Target, a 5'-nucleotidase from Rhodobacterales: MTLQAVMLDLDGTLADPSEGWFAALTLALKSQNVEVPPRAELGWTIGPPIWEVFEVLLGEGADIGEAVTDFYAAYMVGGVEDAELHDDAGEIIEAFRDLEAAVYITSVLPTPVAERQAEALGLDVHVDRIFGSEISGENADKTALFAHVLSETGHDPARCIVIADRRHDMDGARNNDIPTIGALWGFADEEELHMAEADGLAGSPEDVIEIAADLMGIDL

Starting design, a 63-residue minibinder: MSEEELEMVKRALILQLKNDGFSKEEAKEIVEEIIEENRELVEQGDAGEFLLYQVDEVDKEYR

Computed backbone of the complex, before any changes:
């Protein structure tokens, strides 16, 4: 079996967006007159669909759409510049390119925001495409996003792999019949990824490549 | 800069000014003036950080 494409989550998997993410979140919450939780309580906000994050943080009756749009705008203009590339991101990308797979970034962030962040991290020149959502919310959850990627590329889902660090990524991939590798170095703990039934759990870049080869029946 | 990107930039700049105490109407007027004064740079693209600097300068003058 050949590997046609790998779909790499950006936030938590290839990069730590925390500084700019929490700054943008703070501005969006303040614009809704909502008390901002301590930073120590905000790690969970990186990874899930942003609408769901604000459903939790704002509660019922708030203008979630306005808060989400404020968050994206603030993150795009300033917050993306504070993201830090994980040391191993380049190694993962190079390994999948050596297997002759297309390498995509897939993000719940709107495409222009995801592109700006990838550019800030120097990733844009190393991947084949960046797939994000629409400002309107279209493709803002991973089920819809991965379906869109498959439709745009024509790849066989069974010959793709999603690599990500949150339950929502695993569920989205499974809903599209795409094999999954859970990245243990991100924002989810091992229990979250185990309960999400990832097809493999990777503690390191080497684990990622070995699991991918096993899933595809490729001899390294 | 695409129209979608420009609208996001405008929104971010307005949000910054509102957070600093300007009314929505004041913030919109300031941002529109800054964008118009920098029309050429905006049309070239990738003006966000420069426009944020311009907003900071106006913010200082009105405080």
């Amino acid at each position: 079996m050949t590997l046609q494409a790998v779909m790499l989550d950006l936030d938590g998997t290839l990069a730590d967006p925390s500084e700019g993410w929490f700054a943008a979140l703070t501005l969006a919450l303040k614009s809704q007159n909502v008390e901002v939780p301590p930073r120590a309580e905000l790690g969970w906000t990186i990874g899930p669909p942003i609408w769901e994050v604000f459903e939790v943080l704002l509660g019922e009756g708030a203008d979630i759409g306005e808060a989400v749009t404020d968050f994206y705008a603030a993150y795009m203009v300033g917050g993306v510049e504070d993201a830090e590339l994980h040391d191993d991101a380049g190694e993962i990308i190079e390994a999948f390119r050596d297997l002759e797979a297309a390498v995509y970034i897939t993000s719940v962030l709107p495409t222009p925001v995801a592109e700006r962040q990838a550019e800030a991290l120097g990733l844009d020149v190393h991947v084949d495409r960046i797939f994000g959502s629409e400002i309107s919310g279209e493709n803002a959850d991973k089920t819809a996003l991965f379906a869109h990627v498959l439709s745009e590329t024509g790849h066989d889902p069974a010959r793709c792999i999603v690599i990500a660090d949150r339950r929502h990524d695993m569920d989205g991939a499974r809903n599209n019949d795409i094999p999954t590798i859970g990245a243990l170095w991100g924002f989810a703990d091992e229990e979250e990824l185990h309960m999400a039934e990832a097809d493999g759990l990777a503690g390191s870049p080497e684990d990622v490549i070995e699991i991918a080869a096993d899933l595809m029946g490729i001899d390294l | 800069m695409s129209e979608e990107e420009l609208e996001m930039v405008k929104r971010a700049l307005i949000l910054q000014l509102k957070n600093d105490g300007f009314s929505k109407e004041e913030a919109k007027e300031i941002v529109e003036e800054i964008i118009e004064e920098n029309r050429e740079l905006v049309e070239q693209g990738d003006a966000g950080e420069f426009l944020l600097y311009q907003v900071d300068e106006v913010d200082k003058e009105y405080r």

The target site was mostly helical, comprising L27, K30 and S31, a stretch from E66 to E81, and another from P112 to E119. Loops supplied P110, I135 and S136. The starting binder could not be placed on the target with confidence. All structures and binding outcomes here were computed, and none was tested by experiment.

## Mutant 1: I30V

Relative to the starting design, I30V seemed to leave predicted complex formation unaffected. Trimming a methyl group from this residue in binder helix 2 left the pose just as uncertain, and the starting design remained the current lead.

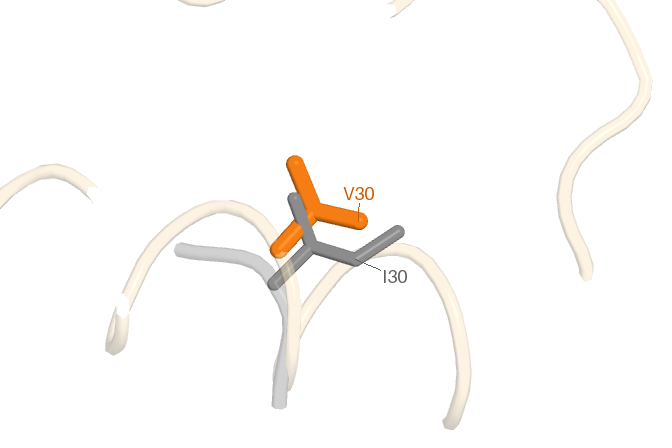
I30V, with no target residue near enough to draw; close-ups show old side chains in gray, new ones in orange and target residues in blue. Only one of the repeated predictions is pictured each time, with dashes for its possible hydrogen bonds; the text counts only contacts that most of the models share.

## Mutant 2: Q16V+N19D+G48V

With Q16V+N19D+G48V, modelled binding rose, and a credible pose appeared. In binder helix 1, D19 lay against target L27 and formed a salt bridge with target K30, while V16 made no consistent contact. In helix 3, V48 met target V77. The charge pair and the hydrophobic contact both plausibly helped, though no swap was tested alone. This mutant became the current lead.

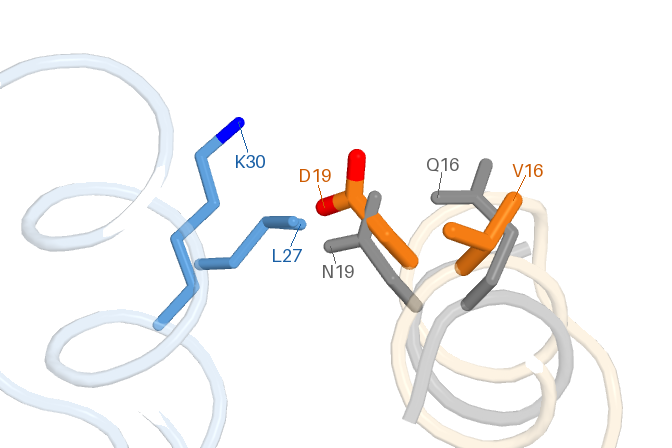
N19D and Q16V, with target L27 and K30.

## Mutant 3: M8E

The binder carrying M8E fell far short of the current lead in predicted binding. M8, in helix 1, had nestled among target Y72, A73, M76 and I135; with glutamate, no reliable pose remained. This nonpolar patch probably suited a flexible, greasy side chain and offered nothing to offset burying a charge.

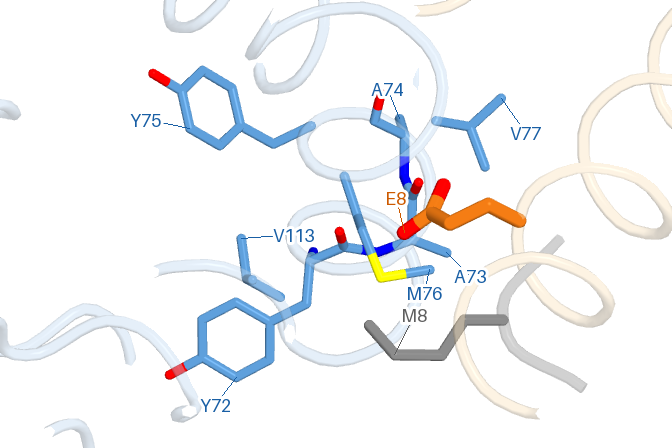
M8E laid onto the earlier design's pose, with target Y72, A73, A74, Y75, M76, V77 and V113.

## Mutant 4: R11K+L15M+K18R

The prediction placed R11K+L15M+K18R below the current lead. In binder helix 1, R11 had formed a salt bridge with target D70, hydrogen-bonded to the E66 backbone and rested on T69 and A73. Binder L15 had leaned on target D70, and K18 had grazed target S31. The mutant's pose was uncertain. Lysine may have failed to reproduce arginine's hydrogen bonding, but any of the swaps could have been responsible.

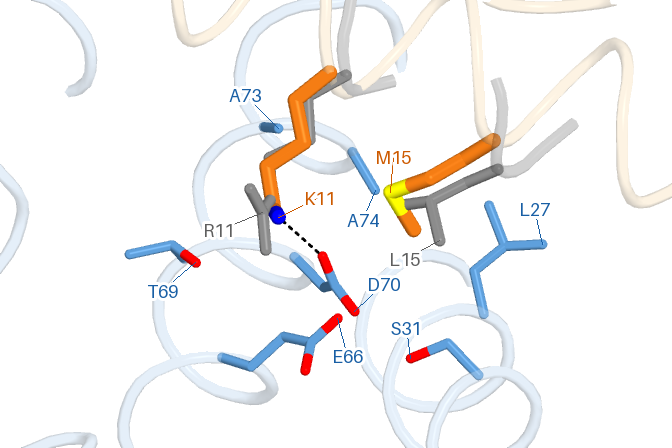
R11K and L15M, with target L27, S31, E66, T69, D70, A73 and A74.

## Mutant 5: A12P+L15R+L52F

The complex bearing A12P+L15R+L52F was predicted to be much looser than the current lead's. Binder A12 had sat against target A73 and V77, L15 against target D70, and helix 3's L52 against target V77. The mutant had no dependable pose. Proline likely disrupted helix 1, and the larger residues may have crowded the interface, but their effects could not be separated.

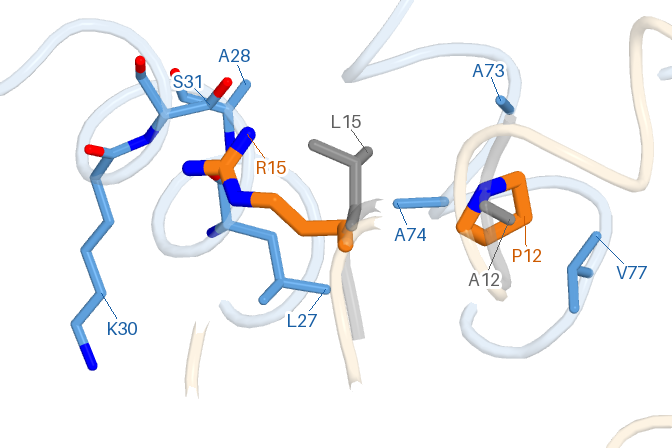
L15R and A12P laid onto the earlier design's pose, with target L27, A28, K30, S31, A73, A74 and V77.

## Mutant 6: A12G

The outcome of A12G was a large gain in predicted binding. Where alanine had pressed on target A73 and V77, glycine only brushed these and A74. Elsewhere, binder E5 reached target P112, V9 reached M76 and L13 reached V77, although binder R11 stopped packing against target D70. Glycine usually destabilizes helices, but losing the methyl group apparently let helix 1 settle closer to the target. This mutant became the current lead.

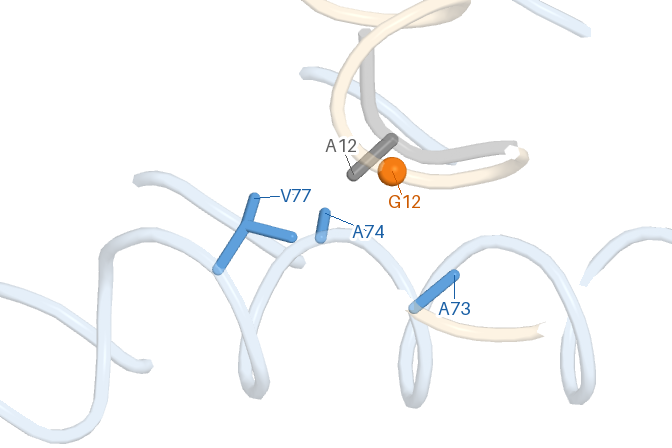
A12G, with target A73, A74 and V77.

## Mutant 7: E5V+I35V

E5V+I35V seemed to favor complex formation in the model. Early in binder helix 1, valine took over glutamate's contact with target P112, plausibly a better match for a nonpolar ring. Position 35, in helix 2, had no lasting contact before or after, and binder M8 lost touch with target Y72. E5V was the likelier contributor, though it was not isolated. Both swaps were carried forward in the new lead.

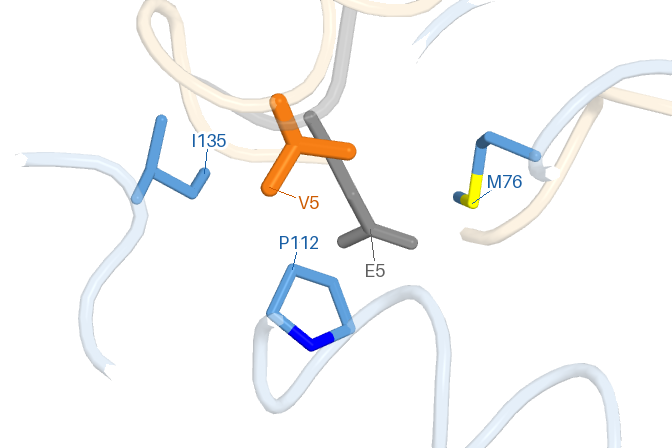
E5V, with target M76, P112 and I135.

## Mutant 8: L15Y

With L15Y, modelled binding dropped sharply. Binder L15 had rested on target D70, whereas tyrosine left the pose unresolved. The ring may have been too bulky. Together with the earlier mutants containing methionine or arginine here, this suggested a space best fitted by leucine.

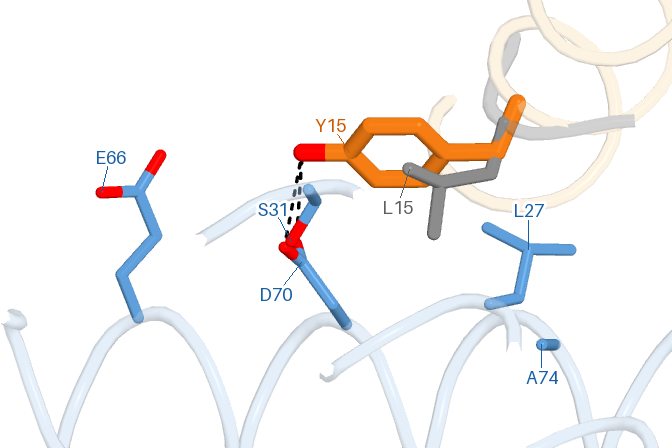
L15Y, with target L27, S31, E66, D70 and A74.

## Mutant 9: E33R+F50E

The binder carrying E33R+F50E roughly matched the current lead in predicted binding. Neither position, in binder helices 2 and 3 respectively, held a steady target contact before or after, which probably explained why such drastic chemical changes were tolerated. The swaps were not kept.

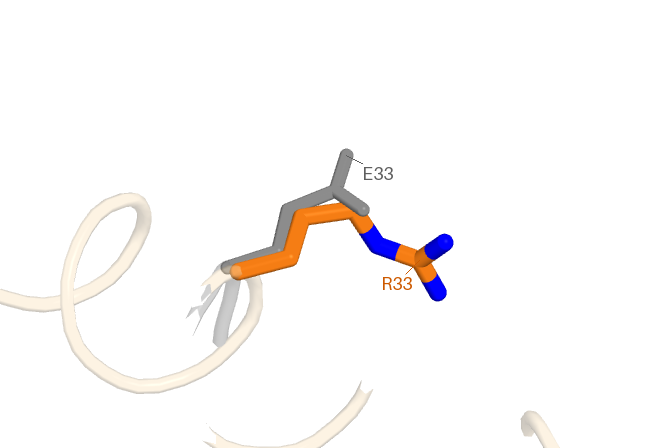
E33R, with no target residue near enough to draw.

## Mutant 10: V5T+R11Q+D19T

The prediction put V5T+R11Q+D19T far below the current lead. Binder R11 had formed salt bridges with target E66 and D70 and packed on T69 and A73; glutamine managed a hydrogen bond to D70 and contact with A73. Binder T19 still touched target L27 but lost the bridge to K30. Binder T5 merely skimmed target M76, P112 and I135, where valine had packed on P112. Binder M8 regained target Y72, but the lost charge pairs and looser packing probably outweighed that together.

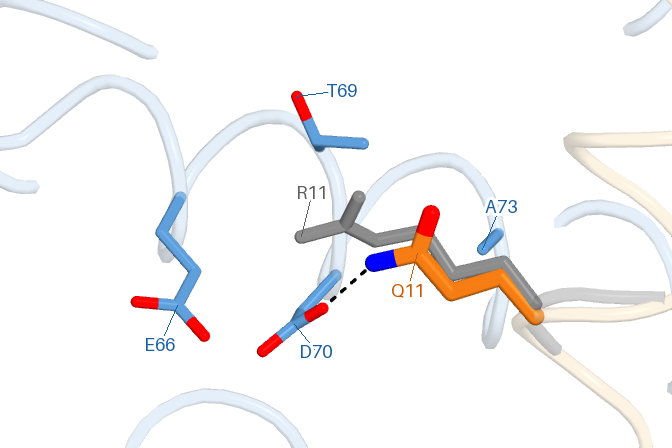
R11Q, with target E66, T69, D70 and A73.

## Mutant 11: Y62R

The complex bearing Y62R was predicted to be about as tight as the current lead's. Neither residue, near the end of binder helix 3, engaged the target consistently. Binder M8 again picked up target Y72, without evident benefit, and the lead stood.

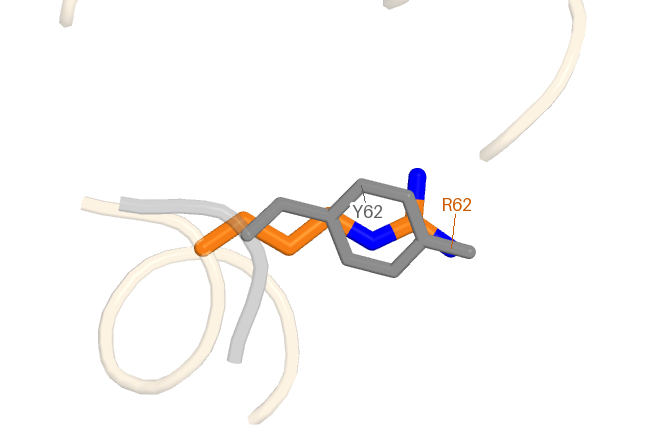
Y62R, with no target residue near enough to draw.

## Mutant 12: V5A

The outcome of V5A was a loss of predicted binding. Binder V5 had packed against target P112, which alanine scarcely reached, and the return of binder M8 to target Y72 did not compensate. Position 5 appeared to need enough nonpolar bulk to cover the proline.

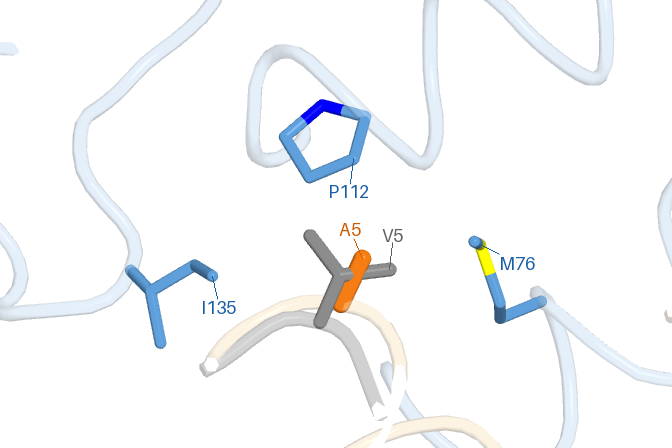
V5A, with target M76, P112 and I135.

## Mutant 13: D19P

D19P seemed to disfavor complex formation in the model. At this helix 1 position, proline kept aspartate's contact with target L27 but, like threonine earlier, could not pair with target K30. The missing charge was a likely cause, although proline may also have strained the helix.

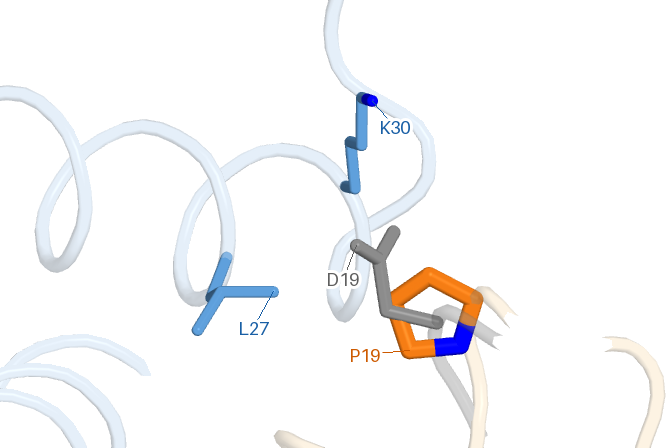
D19P, with target L27 and K30.

## Mutant 14: E4G+V48E

With E4G+V48E, modelled binding dropped. Binder E4 had lain on target I135, which glycine hardly touched. Binder E48 traded valine's packing on target V77 and R116 for a salt bridge to R116, while binder D46 lost its own bridge to that arginine. Binder M8 gained target Y72 but lost P110, and binder V9 lost target M76. The pair of swaps thus appeared to sacrifice packing merely to relocate a salt bridge.

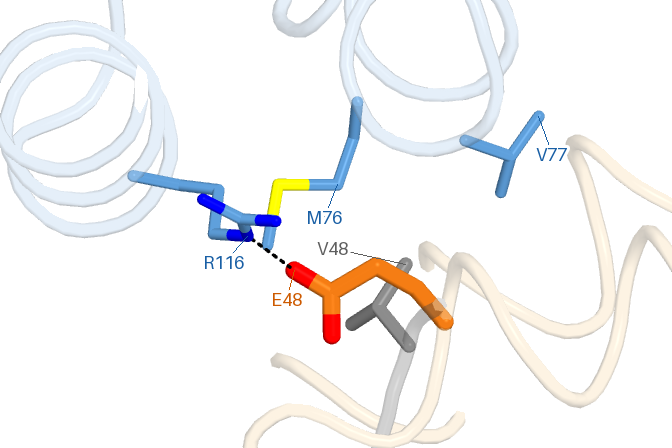
V48E, with target M76, V77 and R116.

## Mutant 15: V42I

The binder carrying V42I was about level with the current lead in predicted binding. Neither side chain at this helix 2 position made persistent target contact, so the extra methyl group probably mattered little. It was not kept.

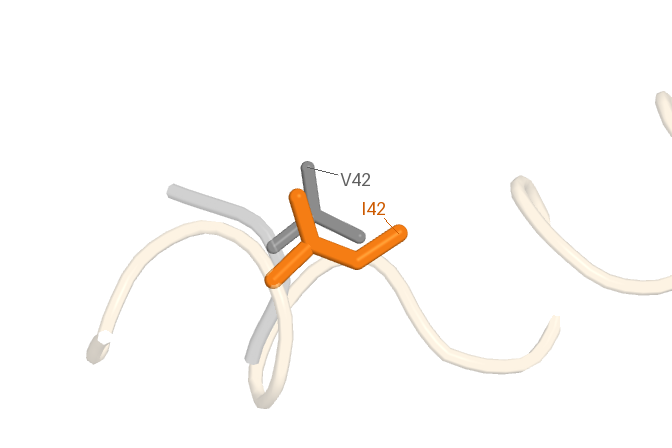
V42I, with no target residue near enough to draw.

## The final design

The best design was mutant 7, carrying E5V+A12G+Q16V+N19D+I35V+G48V. It had a confidently modelled interface and far better predicted binding than the start.

Final sequence: MSEEVLEMVKRGLILVLKDDGFSKEEAKEIVEEIVEENRELVEQGDAVEFLLYQVDEVDKEYR

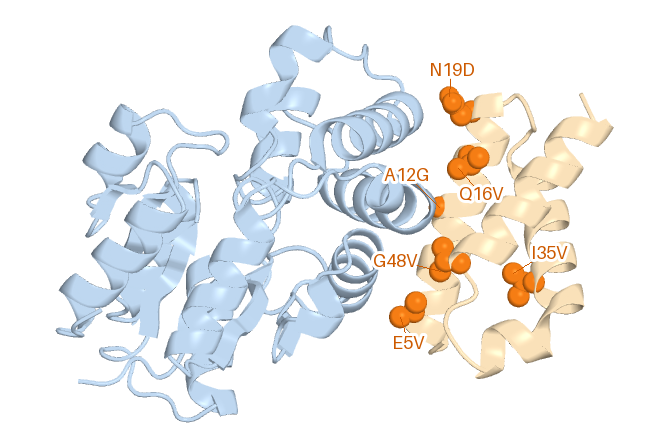
The final complex, with the target pale blue, the binder pale orange and side chains that differ from the start as orange spheres.

## What this target wanted

The predictions favored a close-fitting binder helix 1 with a nonpolar center. Binder M8 lay among target A73, M76, P110, V113 and I135, supported by V5 on target P112, V9 on M76 and V77, L13 on V77, and E4 on I135. Glycine suited binder position 12, and leucine position 15.

Around this center, the models favored complementary charges: binder R11 with target E66 and D70, binder D19 with target K30, and binder loop residue D46 with target R116. Hydrophobic binder V48 added packing on target V77 and R116. Like charges remained between binder D46 and target E119, and binder E49 and target E81; relieving them was not tested.

The predictions argued against a negative charge at binder position 8, shrinking position 5, bulk at 12 or 15, proline in helix 1, and giving up salt bridges or existing packing. Swaps confined to positions without steady target contact made little difference.